Student: The target is a stress-response A/B barrel domain-containing protein from Actinomycetes.

Target sequence: MSWPASNCTAATLMVIPAPVPLAKRCFQNIHSGDAGEQGEEQVFTHVVLMKFDDAADAAKARSLLEGLASTIDEIATLTVALDTLRTPVSYDLCMISTHTDVDALRAYQSHPAHLEVAGWLKPRLAARVVVDY

Starting minibinder sequence: NPHGSGIYSERYLRQLLRIARQVAREVRRGMENYDRLSKEEKKEFPQTTHNLIQALKLIVDNTSDEEIYRQAQRLLDEILEMFLV

The predicted pose of the binder on its target:
């Protein structure tokens, strides 16, 4: 693996022209100037339970995940907790995040800060289960 | 394709998909060997993955070619699943 040792394809993607159809698609409003928008809150909830190959890694995972709340604007709220009963059916960590909608969840999941945490965390997971509502 | 917007030429989107497939192989290899990445590679890995995801979203949202749409969407789902937490 020669990352990024050559004139590699990854460097090419960094210069993708962005006349920003994504921004055009995602933002119809200049600002939420319509007072009605504040009157109805739609919350999208992402619940994740994680089990680690080494349960000792759960504490660092909690610290890394908690750090995302101050870095990623697309997170409305975040709770991260370690399991305390440690039964045969217990997982090691619970994360509950809320977002304004599913697009905000996807923006969170693709944010470079999240990808950095995931890079460390995912190889250490034995299992992961999710509920989104 | 119900997702086509007409803003980008299909030739451009096909070229971008070719690049995205190459980068996706590198991202998968990097994820599989994450602890062996150098400190510098670990700094670049999140941004490269983000750029890949944005490129794939651009293709999915703008192509009218069903084959390109299907390939880009499948790859996008694969990359996102690698990093879901």
């Amino acid at each position: 693996m020669s990352w990024p040792a050559s004139n590699c394809t990854a460097a090419t993607l960094m210069v993708i022209p962005a006349p920003v159809p994504l921004a055009k698609r995602c933002f119809q409003n200049i600002h939420s100037g319509d007072a009605g928008e504040q009157g109805e809150e739609q919350v999208f909830t992402h619940v994740v339970l994680m089990k680690f190959d080494d349960a000792a890694d759960a504490a660092k995972a909690r610290s890394l995940l908690e750090g995302l709340a101050s870095t990623i604007d697309e997170i409305a709220t975040l709770t991260v907790a370690l399991d305390t009963l440690r039964t045969p059916v217990s997982y090691d960590l619970c994360m509950i995040s809320t977002h304004t909608d599913v697009d905000a969840l996807r923006a969170y999941q693709s944010h470079p800060a999240h990808l950095e945490v995931a890079g460390w965390l995912k190889p250490r997971l034995a299992a992961r289960v999710v509920v989104d509502y | 394709n119900p997702h086509g917007s007409g803003i980008y030429s299909e030739r451009y989107l096909r070229q971008l998909l070719r690049i995205a497939r190459q980068v996706a192989r590198e991202v998968r290899r990097g994820m599989e060997n994450y602890d062996r990445l150098s400190k510098e590679e670990k700094k670049e890995f999140p941004q490269t993955t983000h750029n890949l995801i944005q490129a794939l979203k651009l293709i999915v949202d703008n192509t009218s070619d069903e084959e390109i749409y299907r390939q880009a969407q499948r790859l996008l789902d694969e990359i996102l699943e690698m990093f879901l937490v």

All structures and binding effects here are predictions, not experimental findings.

Would you expect the binder replacement Ile19Thr to destabilise the complex?

Tutor: No, predicted stability stays about the same. Ile19, in the binder's first helix, rests against target Thr12 and Leu13. The smaller, more polar threonine keeps only Thr12, so touching Leu13 from here seems dispensable. The starting design remains the parent, the best design so far, on which each step is built.

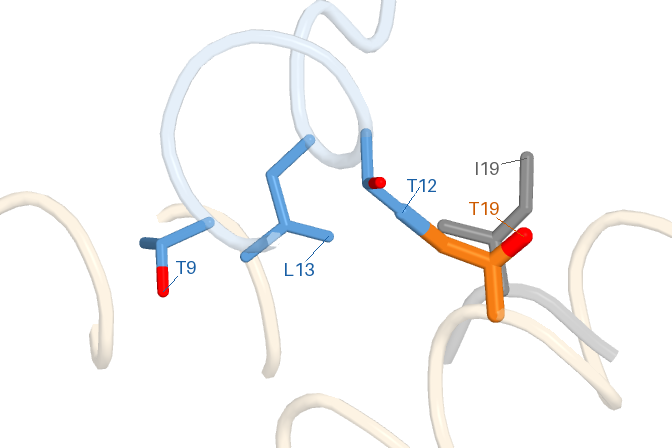
Ile19Thr near target Thr9, Thr12 and Leu13, with the old side chain gray, the new one orange and target residues blue. Throughout, dashed lines are the polar contacts of just the one model drawn; the text follows the consensus of the predictions, so the two can differ.

Student: Does combining Ile19Thr, Tyr34Phe and Asn51Glu make the binder stickier?

Tutor: No, it is predicted to be less sticky, so the parent stays. In the parent, binder Tyr34 lies against target Gly119 and Trp120, and binder Asn51 against target Leu13 and Met14. The variant cannot be placed reliably. Since Ile19Thr alone is tolerated, suspicion falls on the other replacements or the combination.

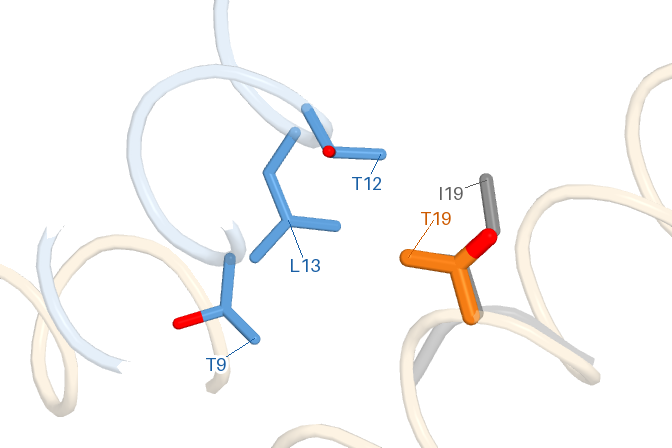
Ile19Thr with target Thr9, Thr12 and Leu13.

Student: Tell me if Ile19Leu, Glu26Asp and Tyr34Met together compromise binding.

Tutor: Yes, predicted binding is compromised, and they are dropped. All sit in the first helix, where Glu26 leans on target Trp3. Reshaping position 19, shortening 26 and removing the ring at 34 could each loosen the fit, but the modelled arrangement is too uncertain to say which matters.

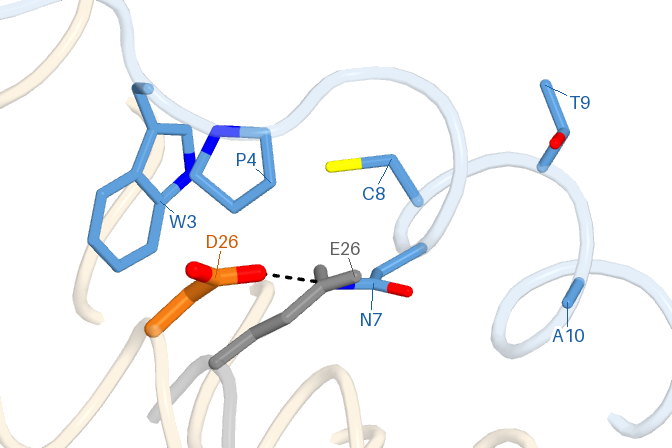
Glu26Asp with target Trp3, Pro4, Thr9 and their neighbours.

Student: Do Glu26Met, His50Leu and Phe83Asp undermine what the parent does well?

Tutor: Yes, they undermine predicted binding severely, and the parent stays. Binder His50, in the second helix, hydrogen-bonds to the backbone of target Ser110, which a leucine side chain cannot do. Binder Phe83, in the third helix, covers target Leu115 and Ala118, a nonpolar patch ill suited to charged aspartate. Both are plausible causes, but no dependable arrangement emerges and no replacement is isolated.

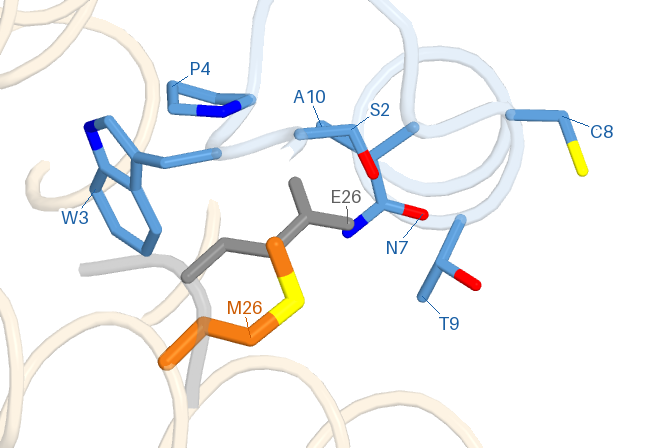
Glu26Met with target residues including Trp3, Pro4 and Ala10.

Student: Quick sanity check on Met31Leu, Glu41Asp and Leu58Phe: gain, loss, or wash?

Tutor: A predicted gain, and this becomes the parent. In the first helix, Leu31 keeps methionine's contacts with target Gly119 and Pro123 but leaves Lys122. In the second, Asp41 still touches target Trp3 and adds a hydrogen bond to its backbone. Binder Phe58 reaches target Pro17, where leucine has no lasting contact, and aromatic rings often sit well on proline.

Elsewhere, binder Glu26 gains a backbone hydrogen bond to target Trp3 and binder Asn33 meets target Met1, while binder Glu81 loses its backbone bond to target Lys122. The credit belongs to the set.

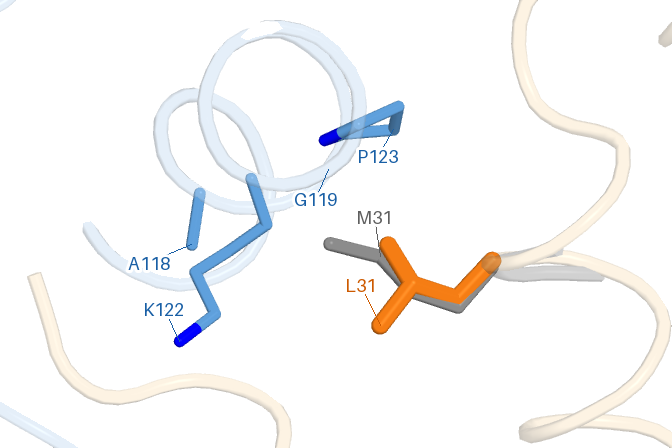
Met31Leu with target Ala118, Gly119, Lys122 and Pro123.

Student: Does the Tyr34Phe variant bind less or more avidly than this parent?

Tutor: Less avidly, by prediction, so tyrosine stays. Either ring lies against target Gly119 and Trp120, and binder Asn51 even gains contact with target Leu13. The tyrosine hydroxyl appears to matter, though the contacts don't show why.

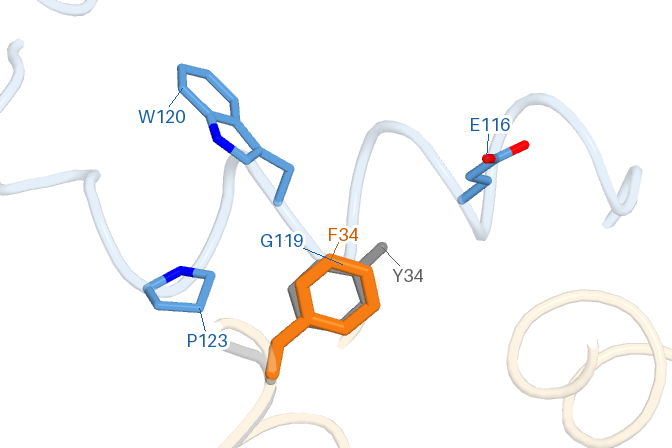
Tyr34Phe with target Glu116, Gly119, Trp120 and Pro123.

Student: Would you expect Leu84Ala to destabilise the complex?

Tutor: No, the complex is predicted to be greatly stabilised, and this becomes the parent. Position 84 lies in the binder's tail. Alanine gives up leucine's contact with target Gln109 but keeps the backbone hydrogen bonds to target Lys122 and Arg128. Binder Asn51 also slips off target Met14. Those losses don't explain a gain; perhaps a small side chain lets the tail settle more easily.

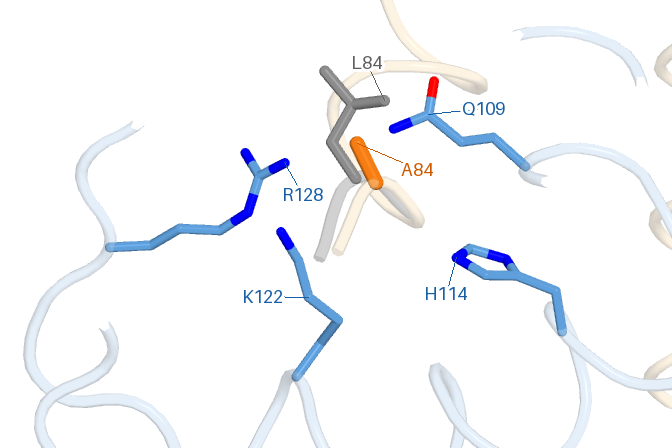
Leu84Ala with target Gln109, His114, Lys122 and Arg128.

Student: Do Ser9Met, Tyr34Phe and Asn51Glu make the binder stickier?

Tutor: No, less sticky in the prediction, and none is kept. Binder loop position 9 has no lasting target contact either way. Binder Glu51 touches target Ala10 instead of grazing Leu13 and Met14. Binder Arg29 loses target Met1 and Ser2, and binder Leu52 loses target Leu13. Phe34 keeps tyrosine's contacts, but is a suspect because it hurts on its own.

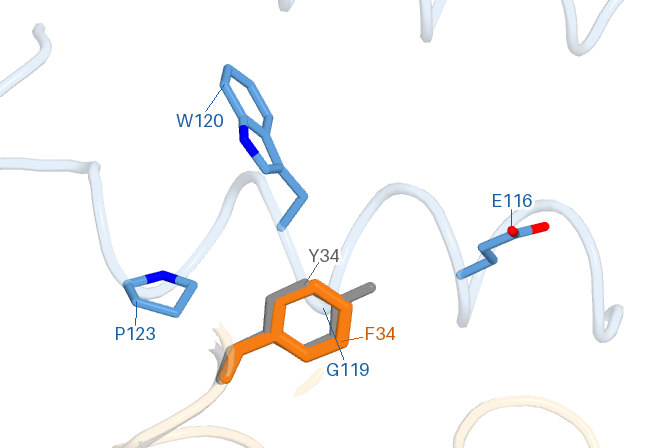
Tyr34Phe beside target Glu116, Gly119, Trp120 and Pro123.

Student: Tell me if Ile19Thr, Gln22Lys and Asn51Glu compromise binding.

Tutor: No, predicted binding is intact, though no better, so the parent stays. Binder Thr19 and Leu52 both let go of target Leu13. Binder Gln22 only brushes target Thr9, and lysine finds no regular partner, while binder Glu51 just grazes target Leu13. Such marginal positions may accept a charge because they contribute little.

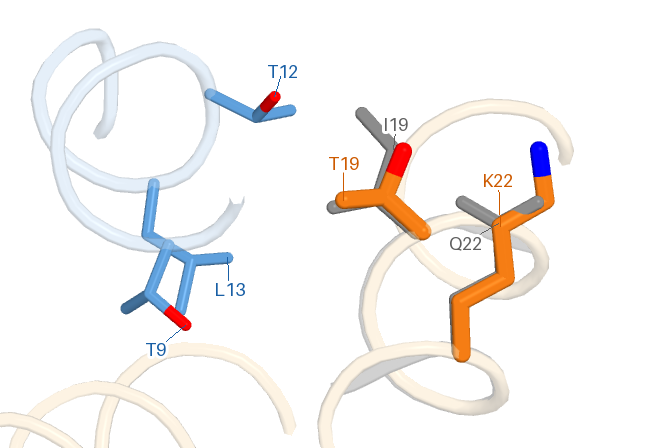
Ile19Thr and Gln22Lys with target Thr9, Thr12 and Leu13.

Student: Does Leu31Tyr undermine what the parent does well?

Tutor: Yes, it undermines predicted binding, so leucine stays. Tyrosine keeps target Pro123 but trades Gly119 for Lys122. The backbones of binder Glu81 and Met82 gain hydrogen bonds to that lysine, while binder Leu52 leaves target Leu13. The ring may be too bulky to nestle against the target helix, and added hydrogen bonds evidently don't guarantee improvement.

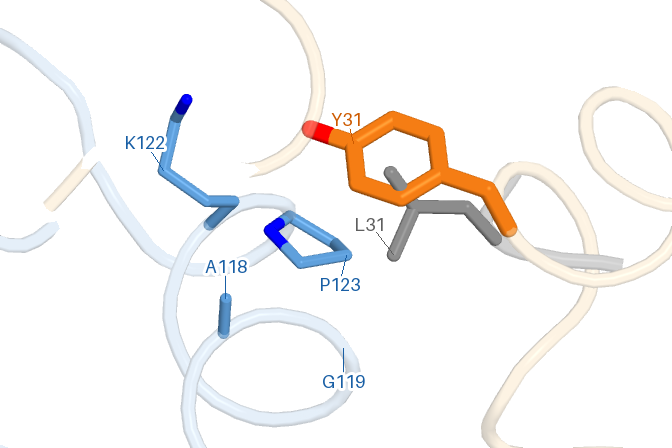
Leu31Tyr with target Ala118, Gly119, Lys122 and Pro123.

Student: Quick check on Gly30Leu: gain, loss, or wash?

Tutor: A predicted loss, so glycine stays. Gly30, in the first helix, skims target Trp3, whereas leucine makes no lasting contact and the binder shifts. Binder Glu26 loses its backbone bond to target Trp3, binder Leu37 leaves that tryptophan, and binder Leu52 leaves target Leu13. Having no side chain, glycine probably makes room for the target's N-terminal segment.

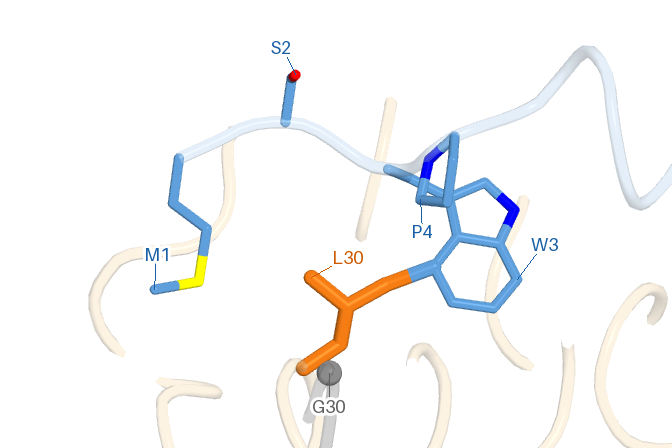
Gly30Leu with target Met1, Ser2, Trp3 and Pro4.

Student: With Arg29Val, Leu52Met and Ile53Val, does the variant bind less or more avidly than the parent?

Tutor: Far less avidly, by prediction, and it is discarded. Binder Arg29 touches target Met1 and hydrogen-bonds to the backbone of target Ser2; valine meets target Pro4 instead. In the second helix, Met52 loses leucine's hold on target Leu13, and the shorter Val53 keeps target Ser110 but loses Leu115. The binder shifts, and its Ala55 leaves target Ile16. With several patches disturbed, blame cannot be assigned.

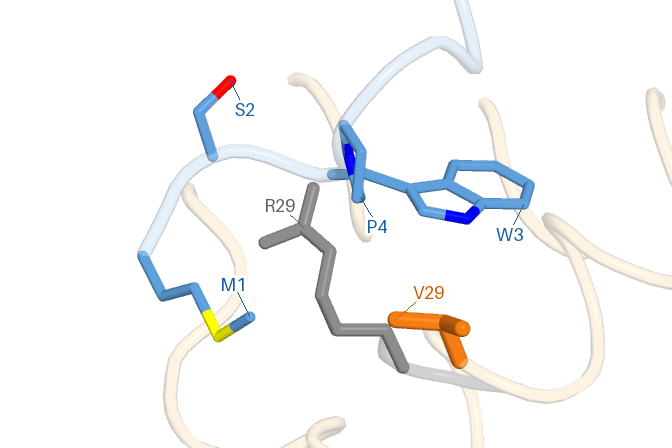
Arg29Val with target Met1, Ser2, Trp3 and Pro4.

Student: Would you expect Glu26Asp alone to destabilise the complex?

Tutor: No, predicted stability stays about the same, and the parent is unchanged. Aspartate keeps the backbone bond to target Trp3 and the contact with Pro4, and adds hydrogen bonds to the backbones of target Ala5 and Ser6. These may merely replace bonds to water.

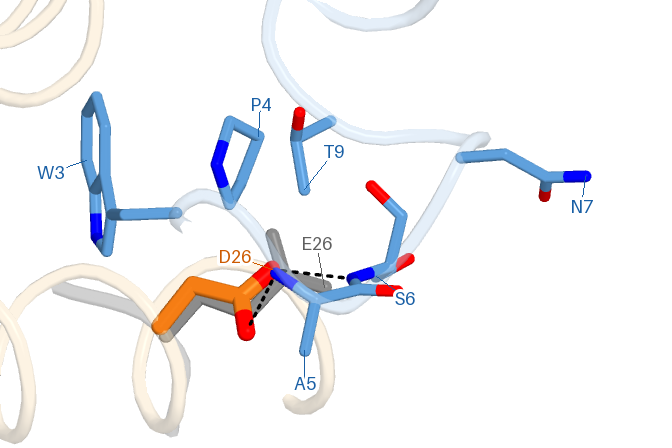
Glu26Asp with target residues including Trp3, Pro4, Ala5 and Ser6.

Student: Does Pro46Ala make the binder stickier?

Tutor: No, about equally sticky as modelled, so proline stays. From the second helix, Pro46 touches target Pro112, Leu115 and Glu116, and alanine loses the leucine. Binder Arg29 and Ala55 also lose packing. In possible compensation, binder Tyr34 and Glu81 gain hydrogen bonds to target Glu116 and Lys122 respectively, and binder Glu44 settles against target Trp3.

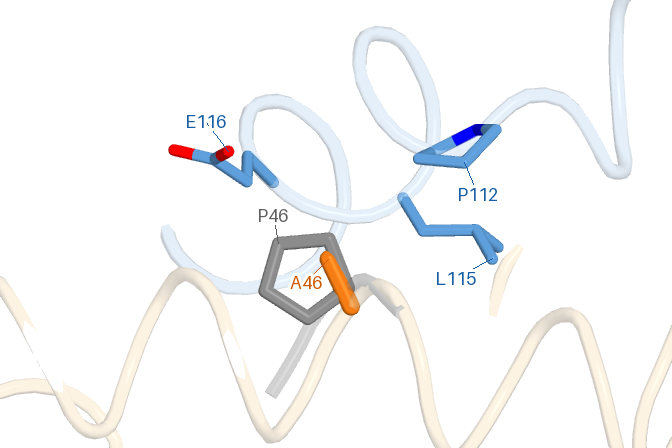
Pro46Ala with target Pro112, Leu115 and Glu116.

Student: Tell me if Leu31Met, Asp41Glu and Pro46Ala compromise binding.

Tutor: No, predicted binding is about level, and the parent stays. Binder Met31 adds target Lys122 to its contacts, while binder Glu41 loses the hydrogen bond to target Trp3 and only grazes it. Binder Ala46 and Ile53 lose target Leu115. This step undoes the replacements that came with Leu58Phe, hinting that Phe58 matters most of that set, though it is not tested alone.

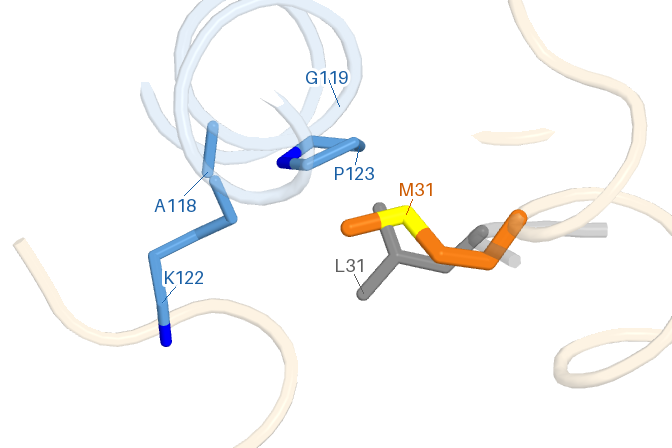
Leu31Met with target Ala118, Gly119, Lys122 and Pro123.

Student: Does Glu44Gly undermine what the parent does well?

Tutor: No, it keeps pace in the prediction, without displacing the parent. This second-helix position only skims target Trp3 with either residue, so its side chain seems to add little. Binder Arg29 loses its bond to target Ser2, and binder Ala55 leaves target Ile16, at no evident cost.

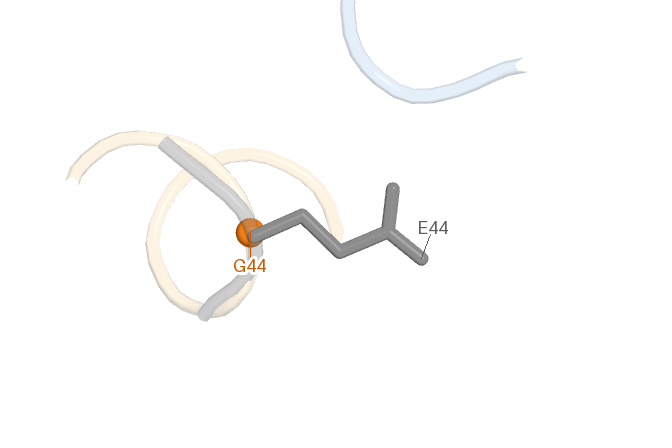
Glu44Gly, with no target residue near enough to be drawn.

Student: Arg36Ser, Asp41Glu and Pro46Ala: gain, loss, or wash?

Tutor: A predicted wash, so none is kept. Arg36, in the first helix, lies against target Met1, which serine scarcely reaches, and binder Arg29 and Asn33 also leave it. Binder Glu41 keeps the bond to the backbone of target Trp3 but leans on Ser2, and binder Ala46 again loses target Leu115. The grip on target Met1 looks dispensable.

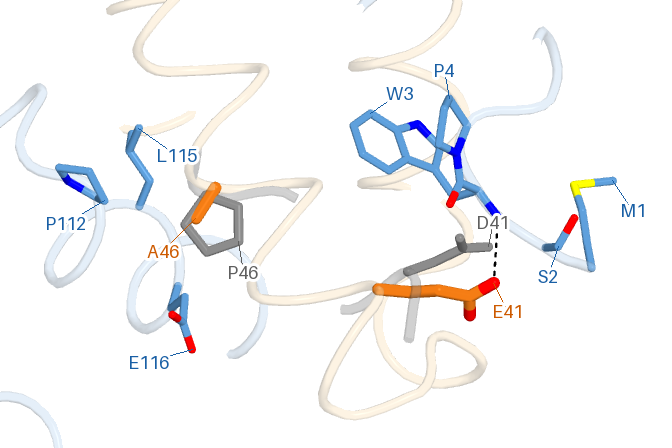
Pro46Ala and Asp41Glu with target residues including Ser2, Trp3, Pro112 and Leu115.

Student: Does Ile19Thr alone, on this parent, bind less or more avidly?

Tutor: About equally avidly, by prediction, so isoleucine stays. As in the first step, threonine keeps target Thr12 and loses Leu13, so the tolerance survives the changes elsewhere.

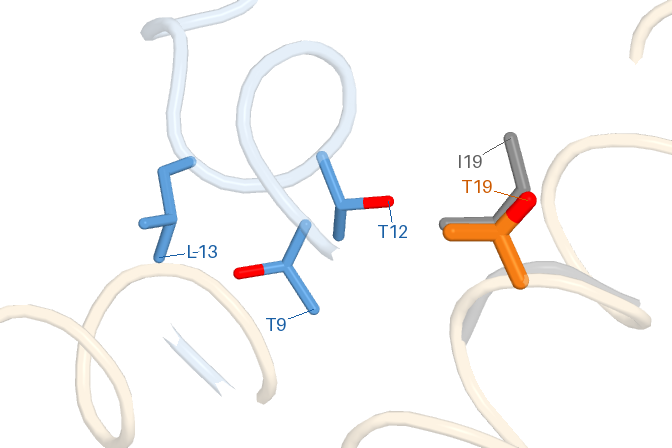
Ile19Thr beside target Thr9, Thr12 and Leu13.

Student: Which design comes out best overall?

Tutor: The one carrying Met31Leu, Glu41Asp, Leu58Phe and Leu84Ala. It is predicted to bind far better than the start, with a confidently modelled interface.

Final sequence: NPHGSGIYSERYLRQLLRIARQVAREVRRGLENYDRLSKEDKKEFPQTTHNLIQALKFIVDNTSDEEIYRQAQRLLDEILEMFAV

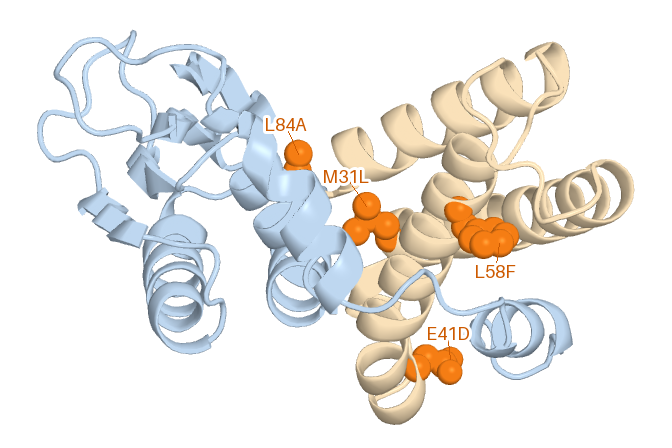
The whole final complex, with the target pale blue, the binder pale orange and side chains that differ from the start as orange spheres.

Student: What does this target want from a binder?

Tutor: The clearest preference in the predictions is for small alanine over leucine at binder position 84, whose backbone bonds to target Lys122 and Arg128. Beside it, binder Val85 fits against target Met50, His114 and Ala118, though it is never varied.

Along the target's helical stretch from Ser110 to Pro123, they favor tyrosine at binder position 34 and leucine or methionine at 31. Hydrogen-bonding His50 and nonpolar Ile53 and Phe83 on the binder also look worth keeping, as does aromatic Phe58 against target Pro17, although that evidence comes from combined replacements.

Around target Trp3, they favor glycine at binder position 30 and accept either acidic residue at 26 and 41. Binder positions 19, 22, 36, 44 and 46 tolerate some change.

The predictions argue against bulk at 30, tyrosine at 31, removing the hydroxyl at 34 and, less certainly, putting a charge at 83 against the target's nonpolar patch.